How does a nanobody hold a surface where acidic side chains, greasy patches and exposed backbone lie side by side? It has to answer each kind of chemistry at once. The target here is a CS domain-containing protein from Stramenopiles, possibly just one domain of it. All structures and binding effects described below are computed predictions, not measurements.

Target: MVATPRFHVTQDAAWVFVHVHVPFVRVSDMEFYVDNVDFTFFCKPYLLKLHFPHEVVDDELAKAVYDPNKENGTIVVHLPKKEPGQEFPDLDIPTSNGVSE

Starting nanobody: QVQLVESGGGLVQAGGSLRLSCAASGAVDGLYSVTWFRQAPGKEREFVAAVKWSNGRTTYLPSVKGRFTISRDNAKNTVYLQMSSLKPEDTAVYYCGGVDILNIRYGGSADYWGQGTQVTVSS

Structure prediction before any mutation:
């Protein structure tokens, strides 16, 4: 069974931050990856797929930071922008799964 | 805190085999993955192979896939790199690196490092 997590996306000049609320998960099972504008996050039972308006880079700088104390578990995925300074519109809208299709 | 200690390096002829070991101790339940890296003189450190701590899933550098096998011995908290069909271009210092579940990254870097073990492949 696959569930959609609560999430929101923020950014600064150089980074996109995907905040994923994943209560009561085994974080050691978490995986994420990027293919140009397509982002996938998996942490059983949660699956999140987003389609960004612009490219992000999934090189060695990309990371996922886990805070077990925030909302019983929050993972923030840090994704470098391919072009720093580029604005990613509509990232500040609180949504459920499917927002960035 | 996790400590990593490599062993098993040495001199071997081309076509030969070696097995490297990376013994992990300390807070090993906080590991996300263990990765072998290598660095040849004058070159940047490169990813070789990784094993996910929780489920044993593996990833390989394309040039070593089919020749190298990474594995974990759950009972000994030890990660192995079985190297076969060795080539002179595999000559490097091999490092074991560990990624913490608090700061998960693929390739490139690690939170915990061993001291390295030399592998030299003669032609």
């Amino acid at each position: 069974m696959v569930a959609t997590p609560r999430f929101h996306v923020t950014q600064d000049a150089a980074w996109v931050f995907v905040h994923v609320h994943v209560p009561f998960v085994r974080v050691s099972d978490m995986e994420f990856y990027v293919d140009n504008v397509d982002f996938t996050f998996f942490c059983k039972p949660y699956l999140l797929k987003l389609h960004f308006p612009h490219e992000v880079v999934d090189d060695e700088l990309a990371k996922a930071v886990y805070d077990p104390n925030k909302e019983n578990g929050t993972i923030v995925v840090h994704l470098p922008k391919k072009e720093p300074g580029q604005e990613f519109p509509d990232l500040d809208i609180p949504t459920s799964n499917g927002v960035s299709e | 805190q996790v400590q990593l200690v490599e062993s098993g390096g040495g001199l071997v002829q081309a076509g030969g085999s070696l097995r490297l070991s990376c013994a992990a101790s300390g807070a090993v339940d906080g590991l996300y993955s263990v990765t072998w890296f290598r660095q040849a003189p004058g070159k940047e450190r490169e990813f070789v192979a990784a094993v996910k701590w929780s489920n044993g899933r593996t990833t390989y550098l394309p040039s070593v896939k089919g020749r190298f096998t990474i594995s974990r011995d759950n009972a000994k908290n030890t990660v192995y790199l079985q190297m076969s069909s060795l080539k002179p271009e595999d000559t490097a210092v091999y490092y074991c690196g560990g990624v913490d579940i608090l700061n998960i990254r693929y390739g490139g870097s690690a939170d915990y490092w061993g001291q390295g073990t030399q592998v030299t492949v003669s032609s």

Numbering runs sequentially along each chain rather than by an antibody scheme. In the starting model, the binder's CDR1 residue Y32 and CDR2 residues K52 and S54 hydrogen-bond to the target's backbone between S28 and M30. Binder K52 and R57 form salt bridges with target E31, while CDR3 pairs backbone to backbone with target A64 and Y66. Each mutant is made from the best design so far, the incumbent, and compared with it. Replacements always refer to the binder.

## Positions 102 and 104

What does L102→Y/I104→L do? By the model, this mutant is far less likely to bind. The original residues make CDR3's backbone bonds to target Y66 and A64, and I104 also rests against target M30. The mutant has no reliable pose, so its contacts cannot explain the loss.

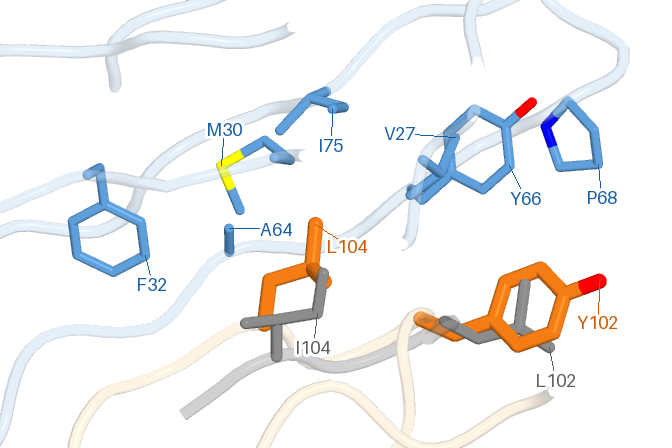
L102→Y/I104→L near target M30, A64 and Y66, with old side chains gray, new ones orange and target residues blue. Here and below, any dashes link polar atoms that lie close in one sampled model; the text goes by what most predictions agree on, which may be fewer bonds.

## Positions 102, 106 and 108

How does L102→F/Y106→L/G108→P fare? The model rates it more likely to bind, and it becomes the incumbent. Binder L106 gives up tyrosine's hydrogen bond to target F32 but still lies against that ring, adding contact with A62 and K63 and a backbone bond to A62. Binder P108 settles on target D59, while F102 loses the backbone bond to Y66. A snugger, stiffer loop may be responsible, though no single replacement can be credited.

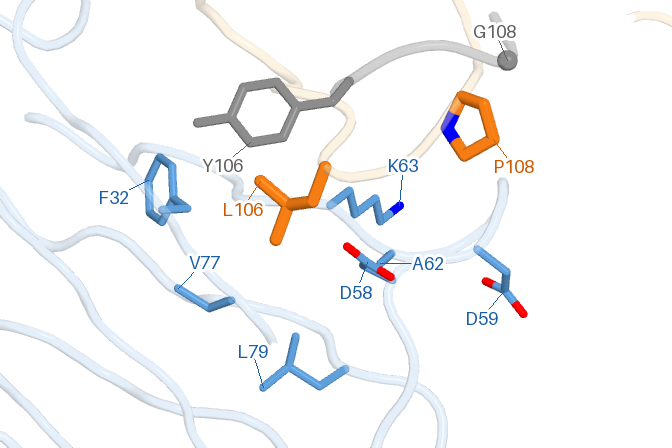
Y106→L/G108→P beside target F32, D59, A62 and K63.

## Positions 52 and 57

What about K52→S/R57→K? Binding is less likely, by the model. Binder K57 keeps the salt bridge to target E31 and adds a hydrogen bond to Y33. Serine at 52, however, seems too short to do lysine's work, losing both its bridge and its bonds to the target's S28 and M30 backbone.

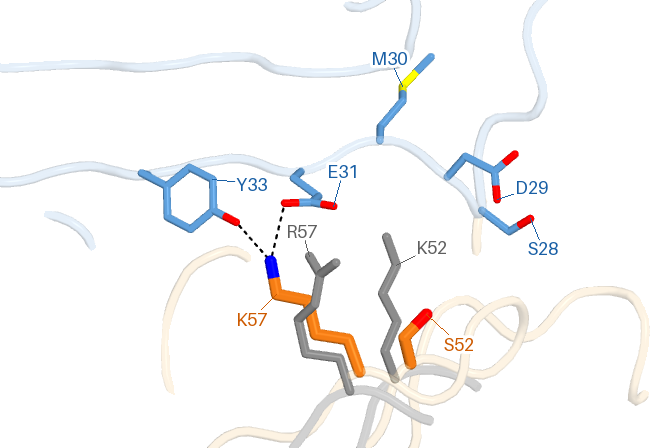
K52→S/R57→K with target S28, M30, E31 and Y33.

## Positions 32, 104 and 109

Where does Y32→L/I104→V/S109→I lead? It leads to a mutant predicted to be far less likely to bind. No dependable pose emerges. Leucine lacks a hydroxyl to offer target M30, and valine has less bulk to lay on target F32, but these are only possible causes.

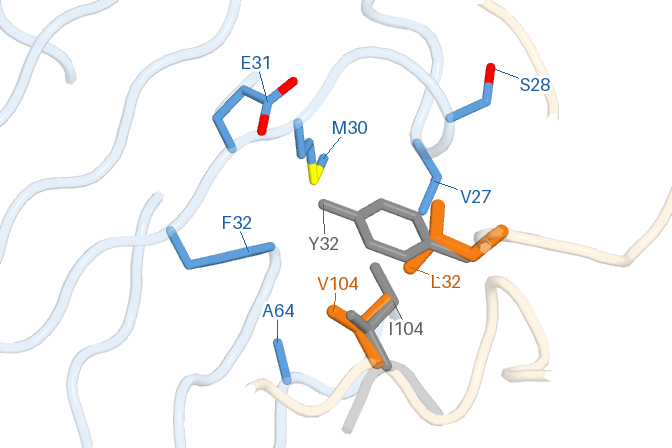
Y32→L/I104→V overlaid on the incumbent's pose, near target M30 and F32.

## Positions 103, 105 and 107

What comes of N103→E/R105→Y/G107→R? The model finds it less likely to bind. Positions that only grazed the target now engage it: binder E103 pairs with target K63, Y105 leans on that lysine, and R107 bridges to D58. Meanwhile binder I104 leaves target F32, and S109 leaves E60. Exposed salt bridges compete with water and may not repay that lost packing.

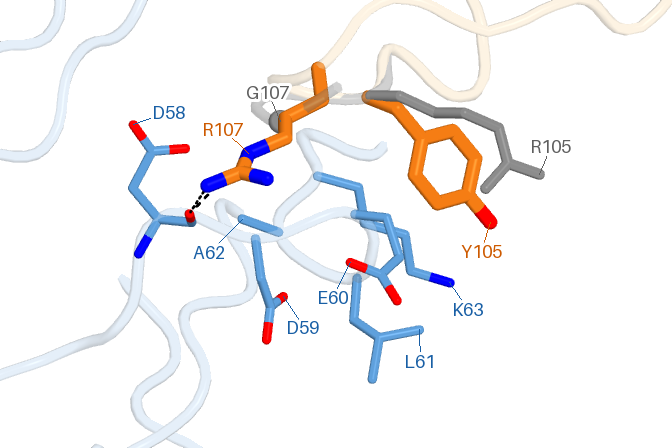
R105→Y/G107→R near target D58, D59, E60 and K63.

## Positions 32, 52 and 103

How does Y32→W/K52→H/N103→Y compare? It is less likely to bind, according to the model. Binder Y103 gains contact with target K63 and V65, but neither W32 nor H52 keeps the hydrogen bond to M30. Histidine, shorter than lysine and mostly neutral, also drops the bridge to target E31.

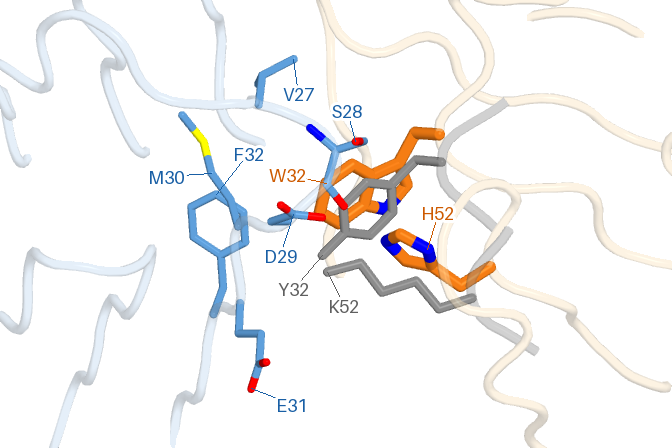
Y32→W/K52→H beside target S28, M30 and E31.

## Positions 57, 103 and 106

What follows from R57→F/N103→D/L106→I? The modelled chance of binding falls sharply. Binder I106 reproduces leucine's contacts, and D103 stays peripheral. The visible change is at target E31: phenylalanine cannot replace arginine's salt bridge, and binder K52 loses its own as well.

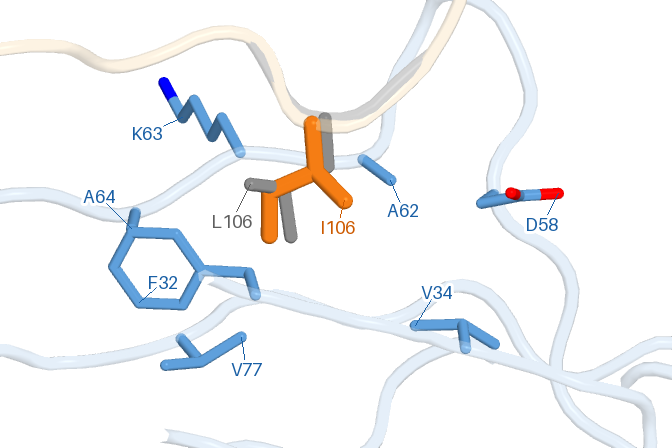
L106→I among target F32, A62 and K63.

## Positions 102 and 107

What does the model make of F102→G/G107→K? It judges this mutant far less likely to bind. Binder K107 gains a salt bridge to target D58, while G102 only skims A64. Glycine may loosen CDR3, but the modest contact changes do not explain so large a drop.

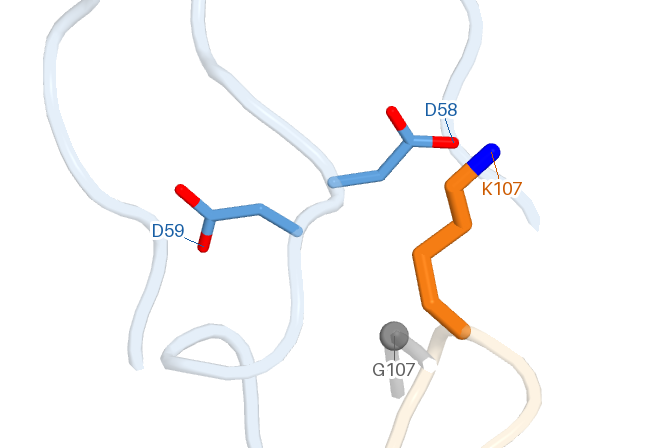
G107→K next to target D58 and D59.

## Positions 52 and 107

And K52→R/G107→M? This pair is far less likely to bind, by the model. Binder R52 keeps the bridge to target E31 and the bond to S28 but misses M30. Binder M107 lays a nonpolar chain against acidic target D58 and D59, a poor chemical match, and S109 loses touch with E60. Either replacement could be responsible.

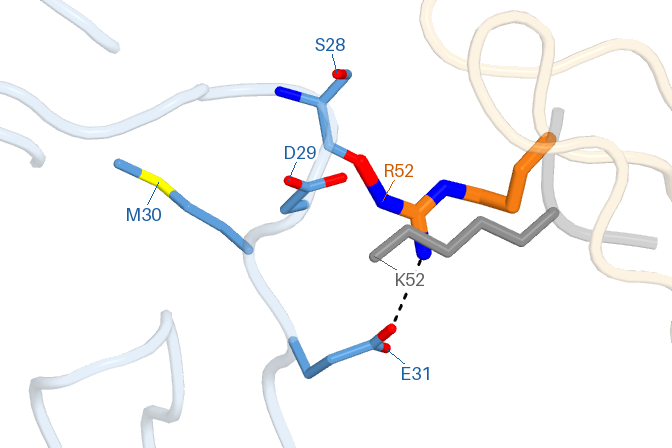
K52→R facing target S28, M30 and E31.

## Positions 54 and 103

Which way does S54→D/N103→F move things? Predicted binding becomes less likely. Binder D54 trades serine's bond to the target's S28 backbone for one to its side chain and adds a salt bridge to R26, while F103 covers V65. The contacts look reasonable, though an aspartate may be unwelcome so near target D29.

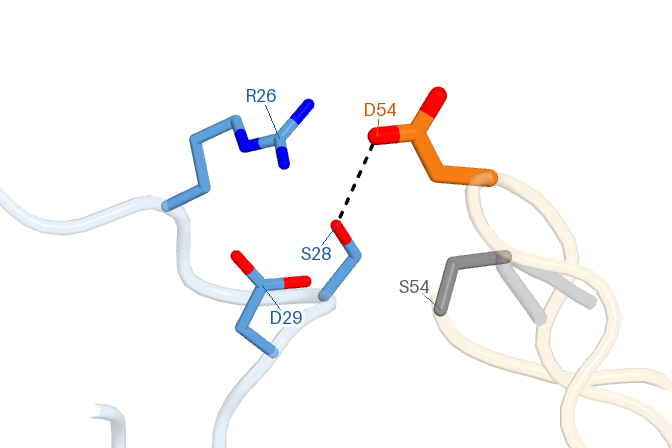
S54→D with target R26, S28 and D29.

## Positions 52, 103 and 107

How does K52→L/N103→H/G107→R turn out? The model considers binding far less likely. Leucine offers neither a charge nor a side-chain hydrogen-bond donor, and position 52 falls away from the target. Binder H103 on target V65 and R107 on D58 and D59 apparently cannot compensate.

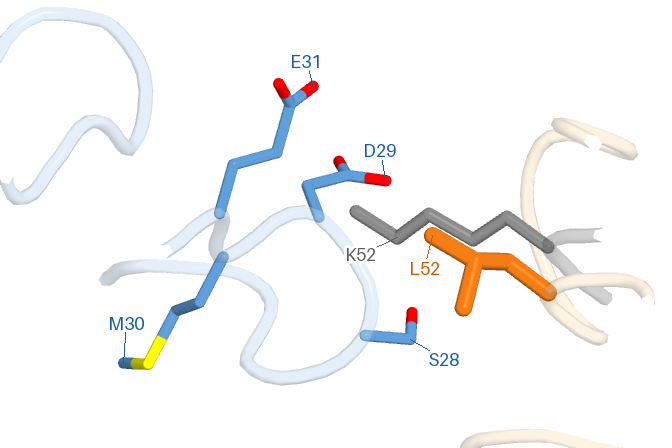
K52→L near target S28, M30 and E31.

## Positions 32, 102 and 103

What happens with Y32→R/F102→M/N103→E? The mutant is far less likely to bind in the model, which cannot place it with any certainty. The binder tyrosine that bonded to target M30 is gone again, but without a pose the cause stays open.

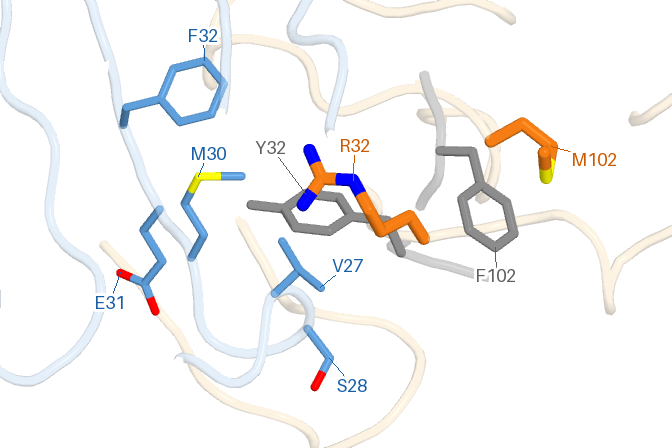
Y32→R/F102→M near target S28, M30 and F32.

## Positions 54, 57 and 102

Where does S54→F/R57→D/F102→W rank? By the model, it is far less likely to bind than the incumbent. Binder W102 spreads over target Y66 and P68, and F54 rests on S28 without serine's hydrogen bond. Binder D57 puts a negative charge beside target E31, and K52 loses its bridge too, making repulsion a plausible cause.

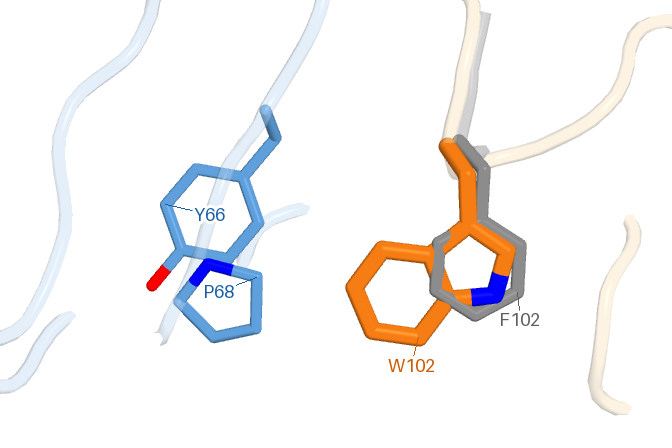
F102→W against target Y66 and P68.

## Positions 52, 106 and 109

What is the effect of K52→Y/L106→F/S109→M? Its computed likelihood of binding is much lower. The mutant removes the charge facing target E31 and enlarges the side chains facing F32 and E60. No trustworthy pose is available to tell these effects apart.

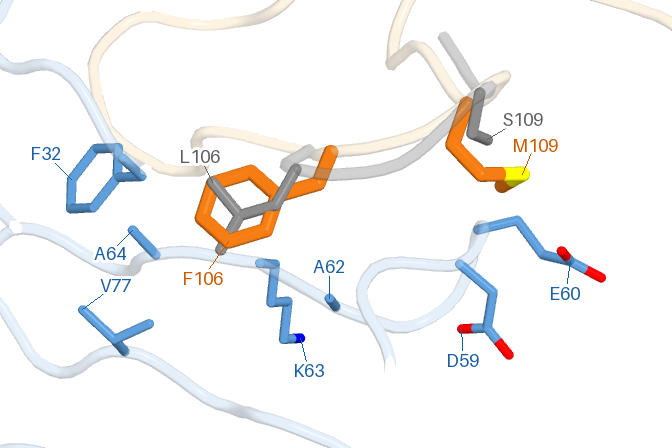
L106→F/S109→M near target F32, E60 and A62.

## Positions 32, 52 and 105

How about Y32→M/K52→Y/R105→A? The model makes it far less likely to bind. Again the pose is unresolved. Binder R105 was only marginally involved, so suspicion falls on losing the tyrosine and lysine that both bonded to target M30.

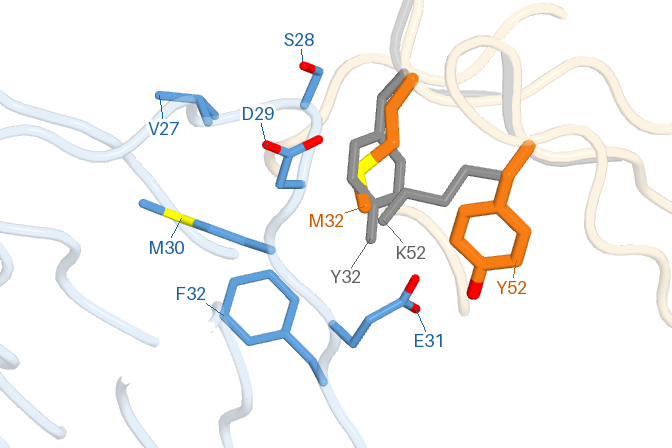
Y32→M/K52→Y overlaid on the incumbent's pose, near target S28, M30 and E31.

## Positions 103 and 108

What does N103→D/P108→G bring? Binding is far less likely, by the model. Binder D103 gains a salt bridge to target K63, while G108 gives up proline's contact with D59. Proline restricts a backbone and glycine frees it, so a floppier loop is a reasonable inference, though aspartate may share the blame.

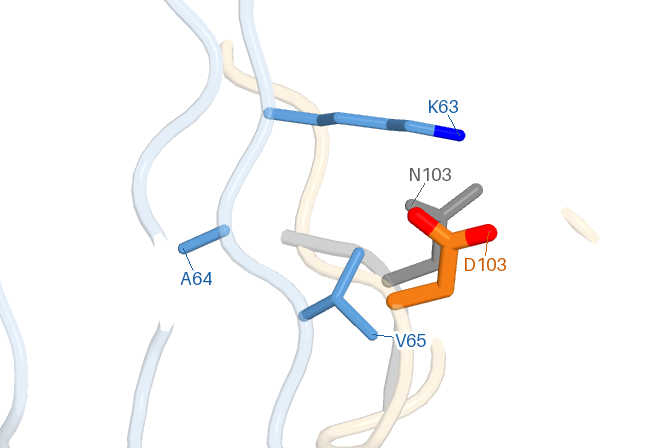
N103→D beside target K63, A64 and V65.

## Positions 52 and 54

What happens with K52→R/S54→Y? The model finds it more likely to bind, and it becomes the incumbent. This time binder R52 bonds to the backbone of both target S28 and M30 while bridging to E31. Binder Y54 rests on target S28 without serine's hydrogen bond, and I101 closes onto V27 and S28. Since arginine also appeared in a losing mutant, its value seems to depend on the replacement accompanying it.

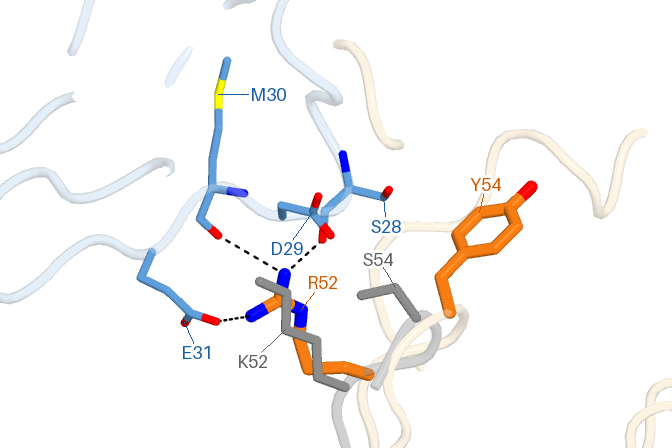
K52→R/S54→Y with target S28, D29, M30 and E31.

## What the target asks for

The best design overall carries K52→R/S54→Y/L102→F/Y106→L/G108→P. By the model, it is far more likely to bind than the starting nanobody, and its interface is confidently predicted.

Final nanobody: QVQLVESGGGLVQAGGSLRLSCAASGAVDGLYSVTWFRQAPGKEREFVAAVRWYNGRTTYLPSVKGRFTISRDNAKNTVYLQMSSLKPEDTAVYYCGGVDIFNIRLGPSADYWGQGTQVTVSS

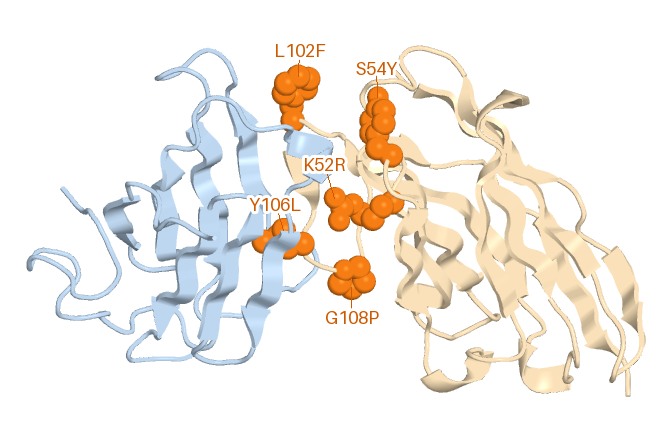
The final complex, with the target pale blue, the binder pale orange and side chains that differ from the start as orange spheres.

Around target S28 to E31, the predictions favor hydrogen-bond donors and positive charge. That means tyrosine at binder 32, arginine or lysine at 52, and arginine at 57, with Y54 and I101 covering target S28.

Along CDR3 they favor backbone pairing supported by nonpolar side chains. In the final model, binder F102, I104 and L106 bond to the backbone of target Y66, A64 and A62 respectively. The phenylalanine lies on target Y66 and P68, the isoleucine and leucine share target F32, and binder P108 and S109 meet target D59 and E60.

The predictions disfavor removing the positive charge at binder 52 or 57, placing an acid next to target E31, and replacing binder Y32 or I104. Long side chains at 107 and extra salt bridges to target D58 or K63 appear only in losing mutants. Because every mutant combines replacements, these are patterns across designs rather than proven effects of single residues.